A tryptophan near the C-terminus of the target, a bacterial four-helix bundle protein, marks the binding site. It belongs to a hydrophobic patch that includes two phenylalanines, and the helix leading up to it presents a methionine, a glycine and a row of lysines. The starting design, a 68-residue minibinder, meets this surface mainly with its first and fourth helices.

Target sequence: MKKEISSFEDLVVFQKAYKLSLKLHKLTLSMPKEEQYGLASQIRQASKSICANIAEGFGKQSVSTAEFKRFILIAMGSADEMRVWLRYCFDLGYLNEKTWVDFRNNYQDIAKMLKGLHKSWS

Starting binder: MTLKEVGKEIMRFFWYSPSVEEVLEIAIELIKKYFGDDRPEVLEKFKKAKESENKLSELLNILLEIMD

Computed backbone of the complex, before any changes:
Amino acid sequence: MKKEISSFEDLVVFQKAYKLSLKLHKLTLSMPKEEQYGLASQIRQASKSICANIAEGFGKQSVSTAEFKRFILIAMGSADEMRVWLRYCFDLGYLNEKTWVDFRNNYQDIAKMLKGLHKSWS
Amino acid sequence: MTLKEVGKEIMRFFWYSPSVEEVLEIAIELIKKYFGDDRPEVLEKFKKAKESENKLSELLNILLEIMD
Repeated sequence: MKKEISSFEDLVVFQKAYKLSLKLHKLTLSMPKEEQYGLASQIRQASKSICANIAEGFGKQSVSTAEFKRFILIAMGSADEMRVWLRYCFDLGYLNEKTWVDFRNNYQDIAKMLKGLHKSWS
Repeated sequence: MTLKEVGKEIMRFFWYSPSVEEVLEIAIELIKKYFGDDRPEVLEKFKKAKESENKLSELLNILLEIMD
């Protein structure tokens, strides 16, 4: 039986990105005060940008393939950006290795999913 | 149908499906449908992914490989 997708909130890639963004929002609140206008702010911004651009792409998919693909590329760029910020978190001692690898792998999966979507849509 | 085109069809189905397991089942069905016994290594990759603890990551690796 075909599953109903009625909102961007039903999308696997959105649910995964959104869950991660909430977790990182909470985690970054505990980072040093000096980072609240730096690394912590960048992380919150990039992680939420993934979600917002997935939602905009969903809204365009039946109207403009070019616009759909453009928003998917923007979301993918933000996922790549997250991998950079997470590496800083590990190297500066804000995340232990296990937590860093887990976040990194999840954002790699998101980037791969978005790449596949971009390649498959014509 | 080329393998690349089947990969794209699977990926488009994934966009609308909330279940990685369902996508893996569909992938296996489509490979059998379009290739029969001609691509056993691809079929085996999807079957192994279905039994993995990392189903999502393995599914994505296979799809990106065949769509490359």

Nothing here is measured in a laboratory: both the structures and the effects of edits are computed. Each step edits the best design so far, called the parent, and is judged against it.

## Step 1: Pro18→Tyr/Leu60→Tyr

The binder's Pro18, in a loop, grazes target Val12, while Leu60, in helix 4, rests on target Asp109, Lys112 and Met113. With two tyrosines, the design is predicted to bind far worse, and the parent stays. No reliable binding arrangement emerges. Added bulk may be responsible, but this step cannot say at which position.

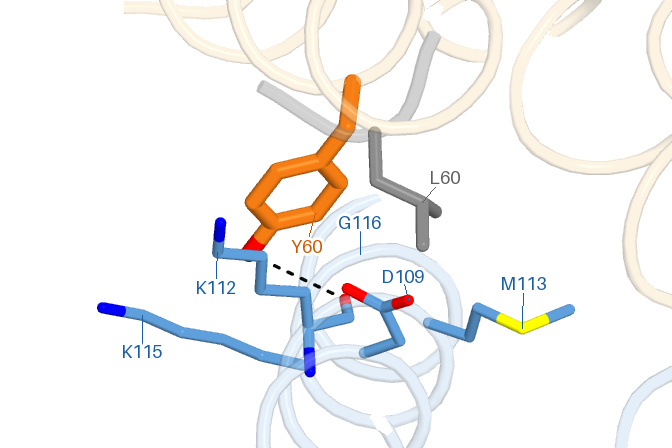
Leu60→Tyr, with the old side chain gray, the new one orange and target residues, including Asp109, Lys112 and Met113, blue. Throughout, dashed lines are the polar contacts of just the one model drawn; some don't hold up in repeat predictions, and the text doesn't count them.

## Step 2: Lys8→Leu

Lys8, in binder helix 1, touches target Ser120. Leucine leaves the prediction essentially unchanged and is not kept. It contacts both Ser120 and target Lys119, and the outcome suggests that the original charge contributes little.

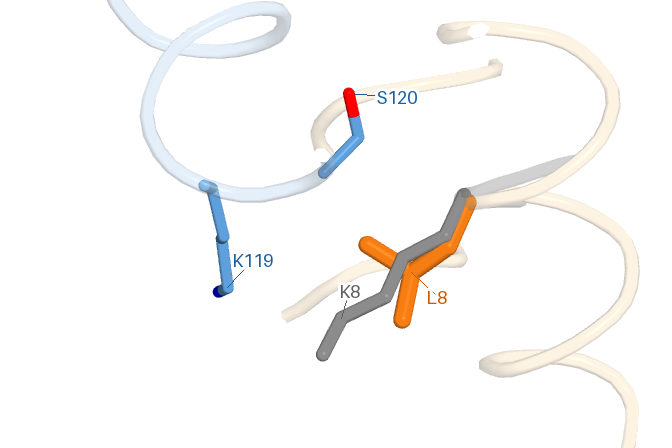
Lys8→Leu beside target Lys119 and Ser120.

## Step 3: Leu64→Asp

Leu64, in binder helix 4, lies against target Lys112 and Lys115. The edit is computed to be favorable and enters the parent. Aspartate only brushes Lys115, so direct packing hardly explains the gain. A negative charge probably suits these positive neighbors better than a hydrocarbon does, although contacts also shift elsewhere.

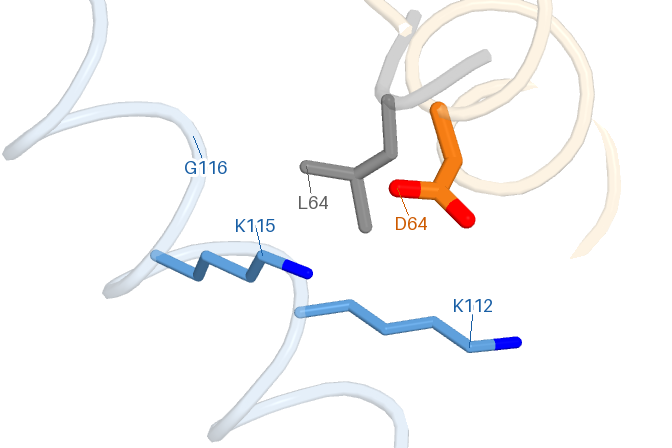
Leu64→Asp near target Lys112, Lys115 and Gly116.

## Step 4: Met67→Glu

At the end of binder helix 4, Met67 hydrogen-bonds through its backbone to target Lys119. Glutamate comes out behind in the prediction and is dropped. It forms a salt bridge with Lys119, but binder Met11 loses contact with target Leu117, among other shifts. The ion pair may not repay the cost of desolvating a charge here.

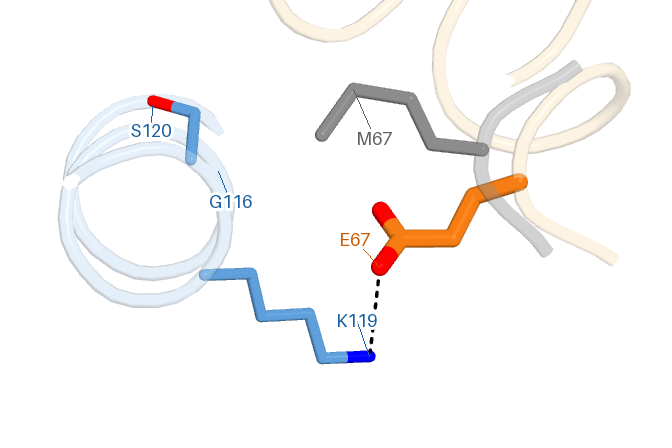
Met67→Glu with target Gly116, Lys119 and Ser120.

## Step 5: Trp15→Arg/Ser17→Pro

Trp15, in binder helix 1, nestles among target Leu11, Phe58, Gln61, Phe68, Ile72, Leu117 and Trp121. Ser17, in the following loop, skims target Ile5 and Val12. The pair is computed to be strongly unfavorable and is discarded. The binder can no longer be placed with confidence. Arginine plausibly fits poorly among hydrophobic residues, but proline could also distort the loop.

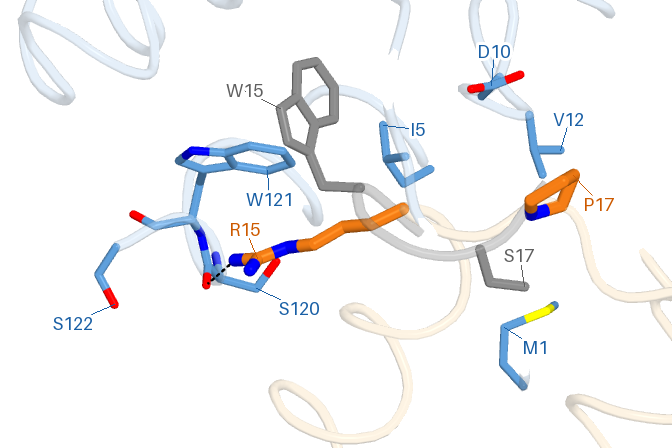
Trp15→Arg/Ser17→Pro with target residues including Ile5, Val12 and Trp121.

## Step 6: Met11→Thr

Met11, in binder helix 1, covers target Gly116, Leu117 and Ser120. The threonine variant is predicted to bind much worse, so methionine stays. Threonine retains Gly116 and Ser120 but misses Leu117. Glycine leaves a hollow on a helix surface, and a long, flexible side chain likely fills it better than a short, polar one.

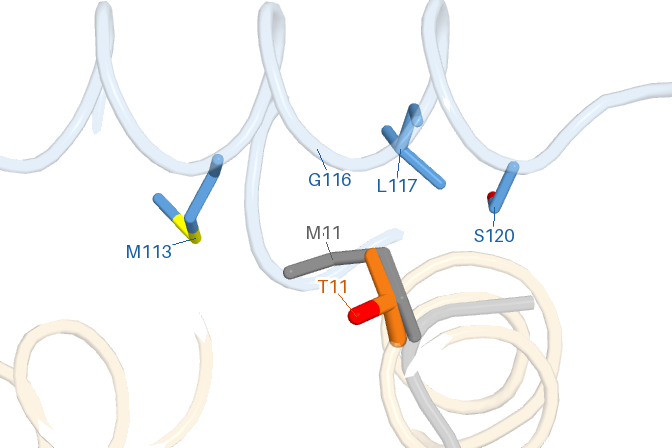
Met11→Thr facing target Met113, Gly116, Leu117 and Ser120.

## Step 7: Met11→Ser/Asn61→His

The same methionine changes along with binder Asn61, which hydrogen-bonds from helix 4 to target Lys112. This design falls far behind in the prediction and is set aside. Serine reaches only target Gly116, and histidine finds no lasting partner. The result fits a need for length at position 11, though the lost hydrogen bond may share the blame.

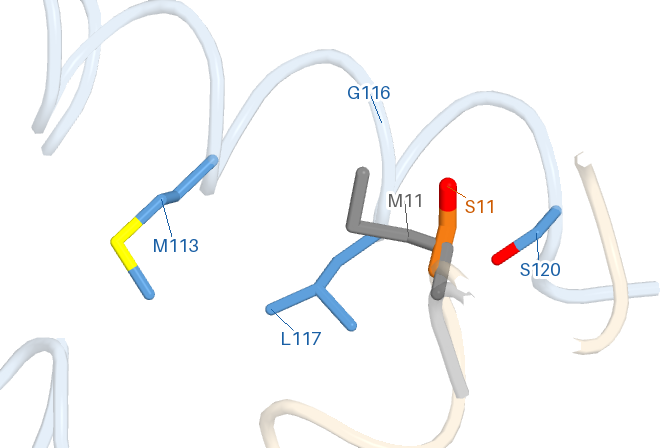
Met11→Ser facing target Met113, Gly116, Leu117 and Ser120.

## Step 8: Leu60→Ile

In the parent, Leu60 contacts target Asp109 and Met113. Isoleucine is predicted to bind better and is carried forward. It keeps both contacts and adds target Lys112, which binder Asp64 now touches too. Farther away, binder Trp15 and Tyr16 gain hydrogen bonds to target Gln61. Since leucine and isoleucine are isomers, the benefit probably comes from shape.

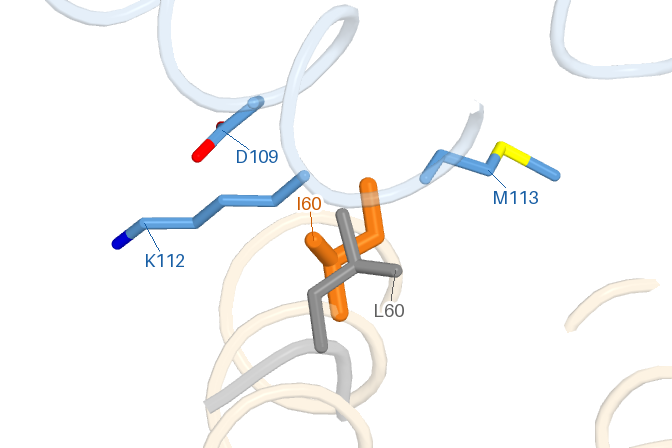
Leu60→Ile against target Asp109, Lys112 and Met113.

## Step 9: Pro18→Tyr

Binder Pro18 now lies along the target's N-terminal Lys3, Glu4 and Ile5. Tyrosine alone is computed to be unfavorable, and proline remains. The tyrosine hydrogen-bonds to the backbone of target Met1, Lys2 and Lys3, while binder Tyr16 loses its bond to target Gln61. Holding a presumably flexible chain end in place may cost more than the new bonds return.

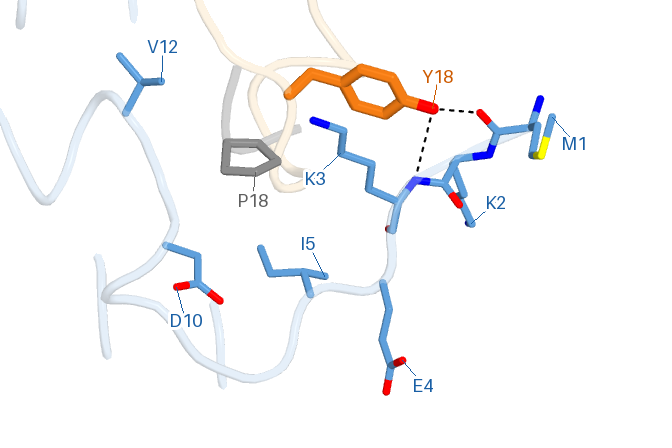
Pro18→Tyr alongside target Met1 through Ile5.

## Step 10: Pro18→Ser

The same proline, against target Lys3, Glu4 and Ile5, becomes serine. The prediction is about level, and the parent is retained. Serine makes only glancing contact with target Lys3, Ile5, Asp10 and Val12, suggesting that close packing at this loop position is dispensable.

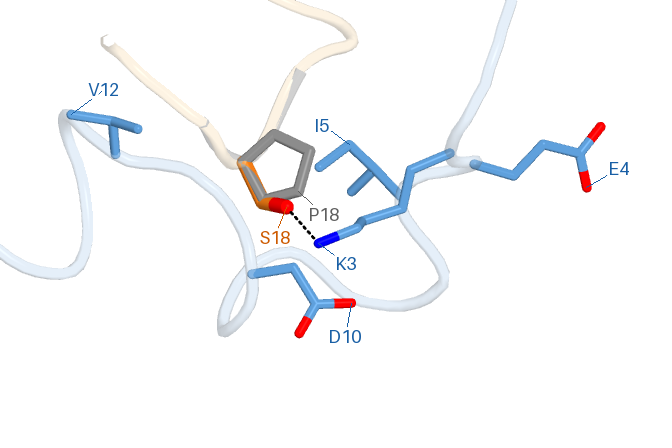
Pro18→Ser near target Lys3, Ile5, Asp10 and Val12.

## Step 11: Ile60→Val/Asp64→Phe

Binder Ile60 sits on target Asp109, Lys112 and Met113, while binder Asp64 touches Lys112 and forms a salt bridge with target Lys115. Predicted binding is far worse, and neither edit survives. Valine loses Asp109, and phenylalanine leans on Lys115 without pairing its charge. Binder Met67 also loses its backbone bond to target Lys119. Either edit, or both, could account for the decline.

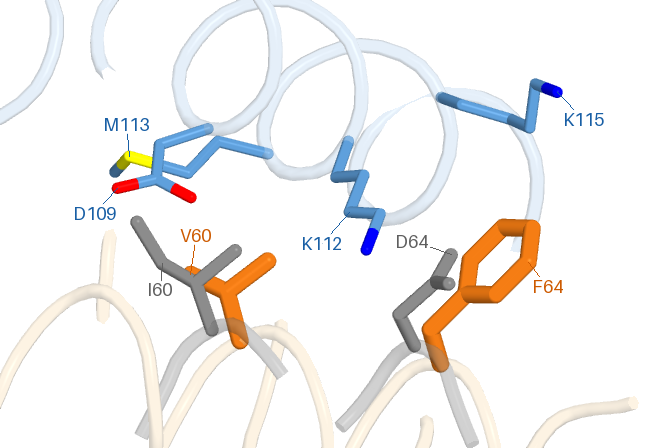
Ile60→Val/Asp64→Phe with target Asp109, Lys112, Met113 and Lys115.

## Step 12: Trp15→Gln/Pro18→Gln

Binder Trp15 occupies the hydrophobic patch and hydrogen-bonds to target Gln61, while Pro18 meets the target's N-terminal segment. The double glutamine comes out far behind in the prediction and is rejected. Position 15 keeps only target Leu117, and position 18 makes faint contacts. Because serine is tolerated at 18, the missing indole ring is the likelier cause, though it is not tested alone.

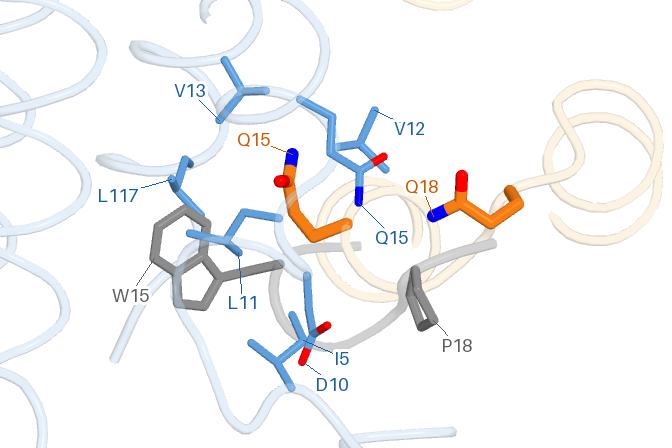
Trp15→Gln/Pro18→Gln with target residues including Leu11, Val12 and Leu117.

## Step 13: Arg12→Ile

Arg12, in binder helix 1, hydrogen-bonds to the backbone of target Ser120 and lies against target Trp121. The edit is computed to be roughly neutral and is not adopted. Isoleucine simply touches Ser120. Arginine's interactions may be minor, or a new salt bridge between binder Glu22 and target Lys2 may offset their loss.

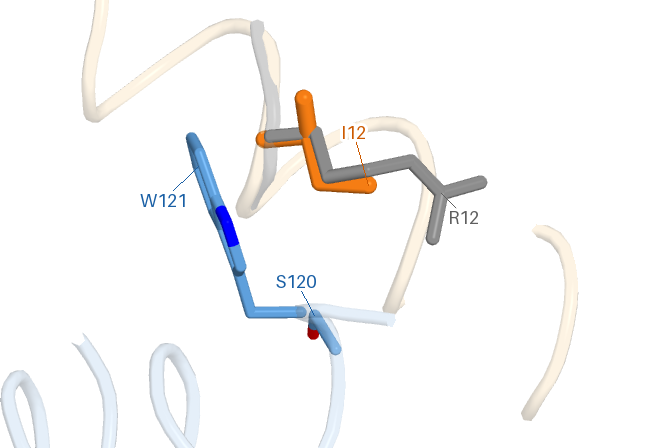
Arg12→Ile beside target Ser120 and Trp121.

## Step 14: Tyr16→Leu/Met67→Leu

Tyr16, in binder helix 1, hydrogen-bonds to target Gln61 and touches target Trp121. Binder Met67 rests on target Gly116, its backbone bonded to target Lys119. The two leucines come out ahead in the prediction, giving a new parent. Leu16 only grazes target Ile5, Phe58 and Gln61, while Leu67 preserves methionine's interactions. These contacts do not explain the gain, and neither edit can be credited alone.

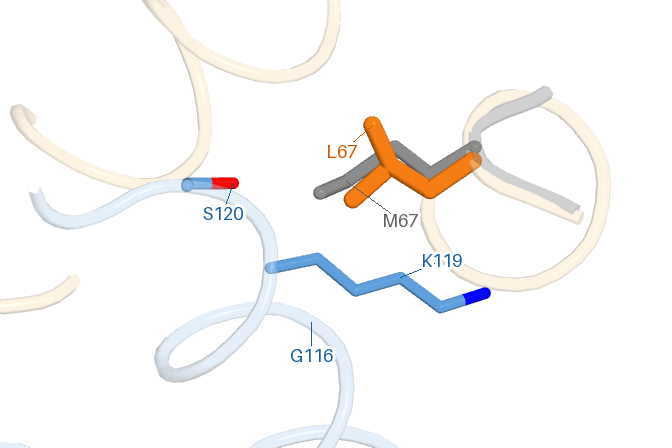
Met67→Leu with target Gly116, Lys119 and Ser120.

## Step 15: Leu16→Lys

Binder Leu16, in light contact with target Ile5, Phe58 and Gln61, becomes lysine. The variant is predicted to bind about as well, so the parent stands. Lysine scarcely reaches target Ile5 and Trp121, and its charge can probably remain in water.

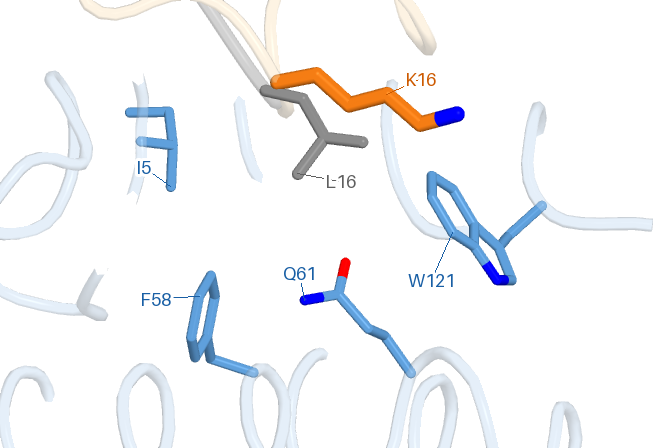
Leu16→Lys near target Ile5, Phe58, Gln61 and Trp121.

## Step 16: Pro18→Met/Asp64→Trp

Binder Pro18 contacts target Lys3 and Ile5, while binder Asp64 touches target Lys112 and pairs with target Lys115. Together the edits are computed to be unfavorable and are not kept. Methionine adds contacts with target Glu4 and Asp10, and tryptophan lies against both Lys112 and Lys115 with no salt bridge. Losing the charge is a plausible cause, consistent with step 3, but methionine may contribute.

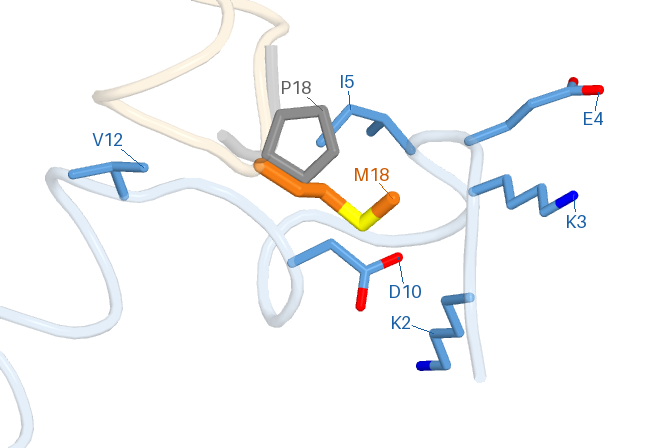
Pro18→Met alongside target Lys3, Glu4, Ile5 and Asp10.

## The resulting design

The best design is that of step 14, carrying Tyr16→Leu/Leu60→Ile/Leu64→Asp/Met67→Leu. It is predicted to bind far better than the starting binder, and its interface is modelled with confidence.

Final binder: MTLKEVGKEIMRFFWLSPSVEEVLEIAIELIKKYFGDDRPEVLEKFKKAKESENKLSELINILDEILD

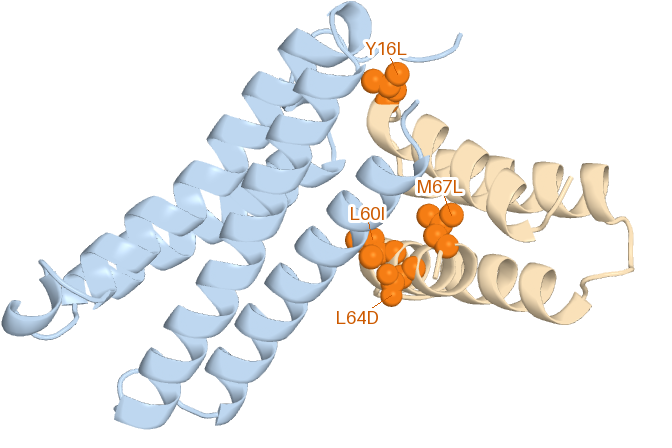
The final complex, with the target pale blue, the binder pale orange and side chains that differ from the start as orange spheres.

## What this target wants

On binder helix 1, the predictions favor tryptophan at 15, set among target Phe58, Phe68, Leu117 and Trp121, and a long hydrophobic methionine at 11, reaching over target Gly116. Designs with polar replacements at either position fall far behind, although only position 11 is tested alone.

On helix 4, they favor isoleucine at 60 against target Asp109, Lys112 and Met113, and aspartate at 64 beside target Lys112 and Lys115. At 67, they prefer leucine or methionine, over target Gly116, to glutamate. Binder positions 8, 12 and 16 tolerate changes in charge, and 18 accepts proline or serine.

The predictions argue against tyrosine at 18 and, less certainly because those edits come in pairs, against aromatic rings at 60 or 64. They reward keeping the hydrophobic anchors seated more consistently than adding polar bonds at the rim.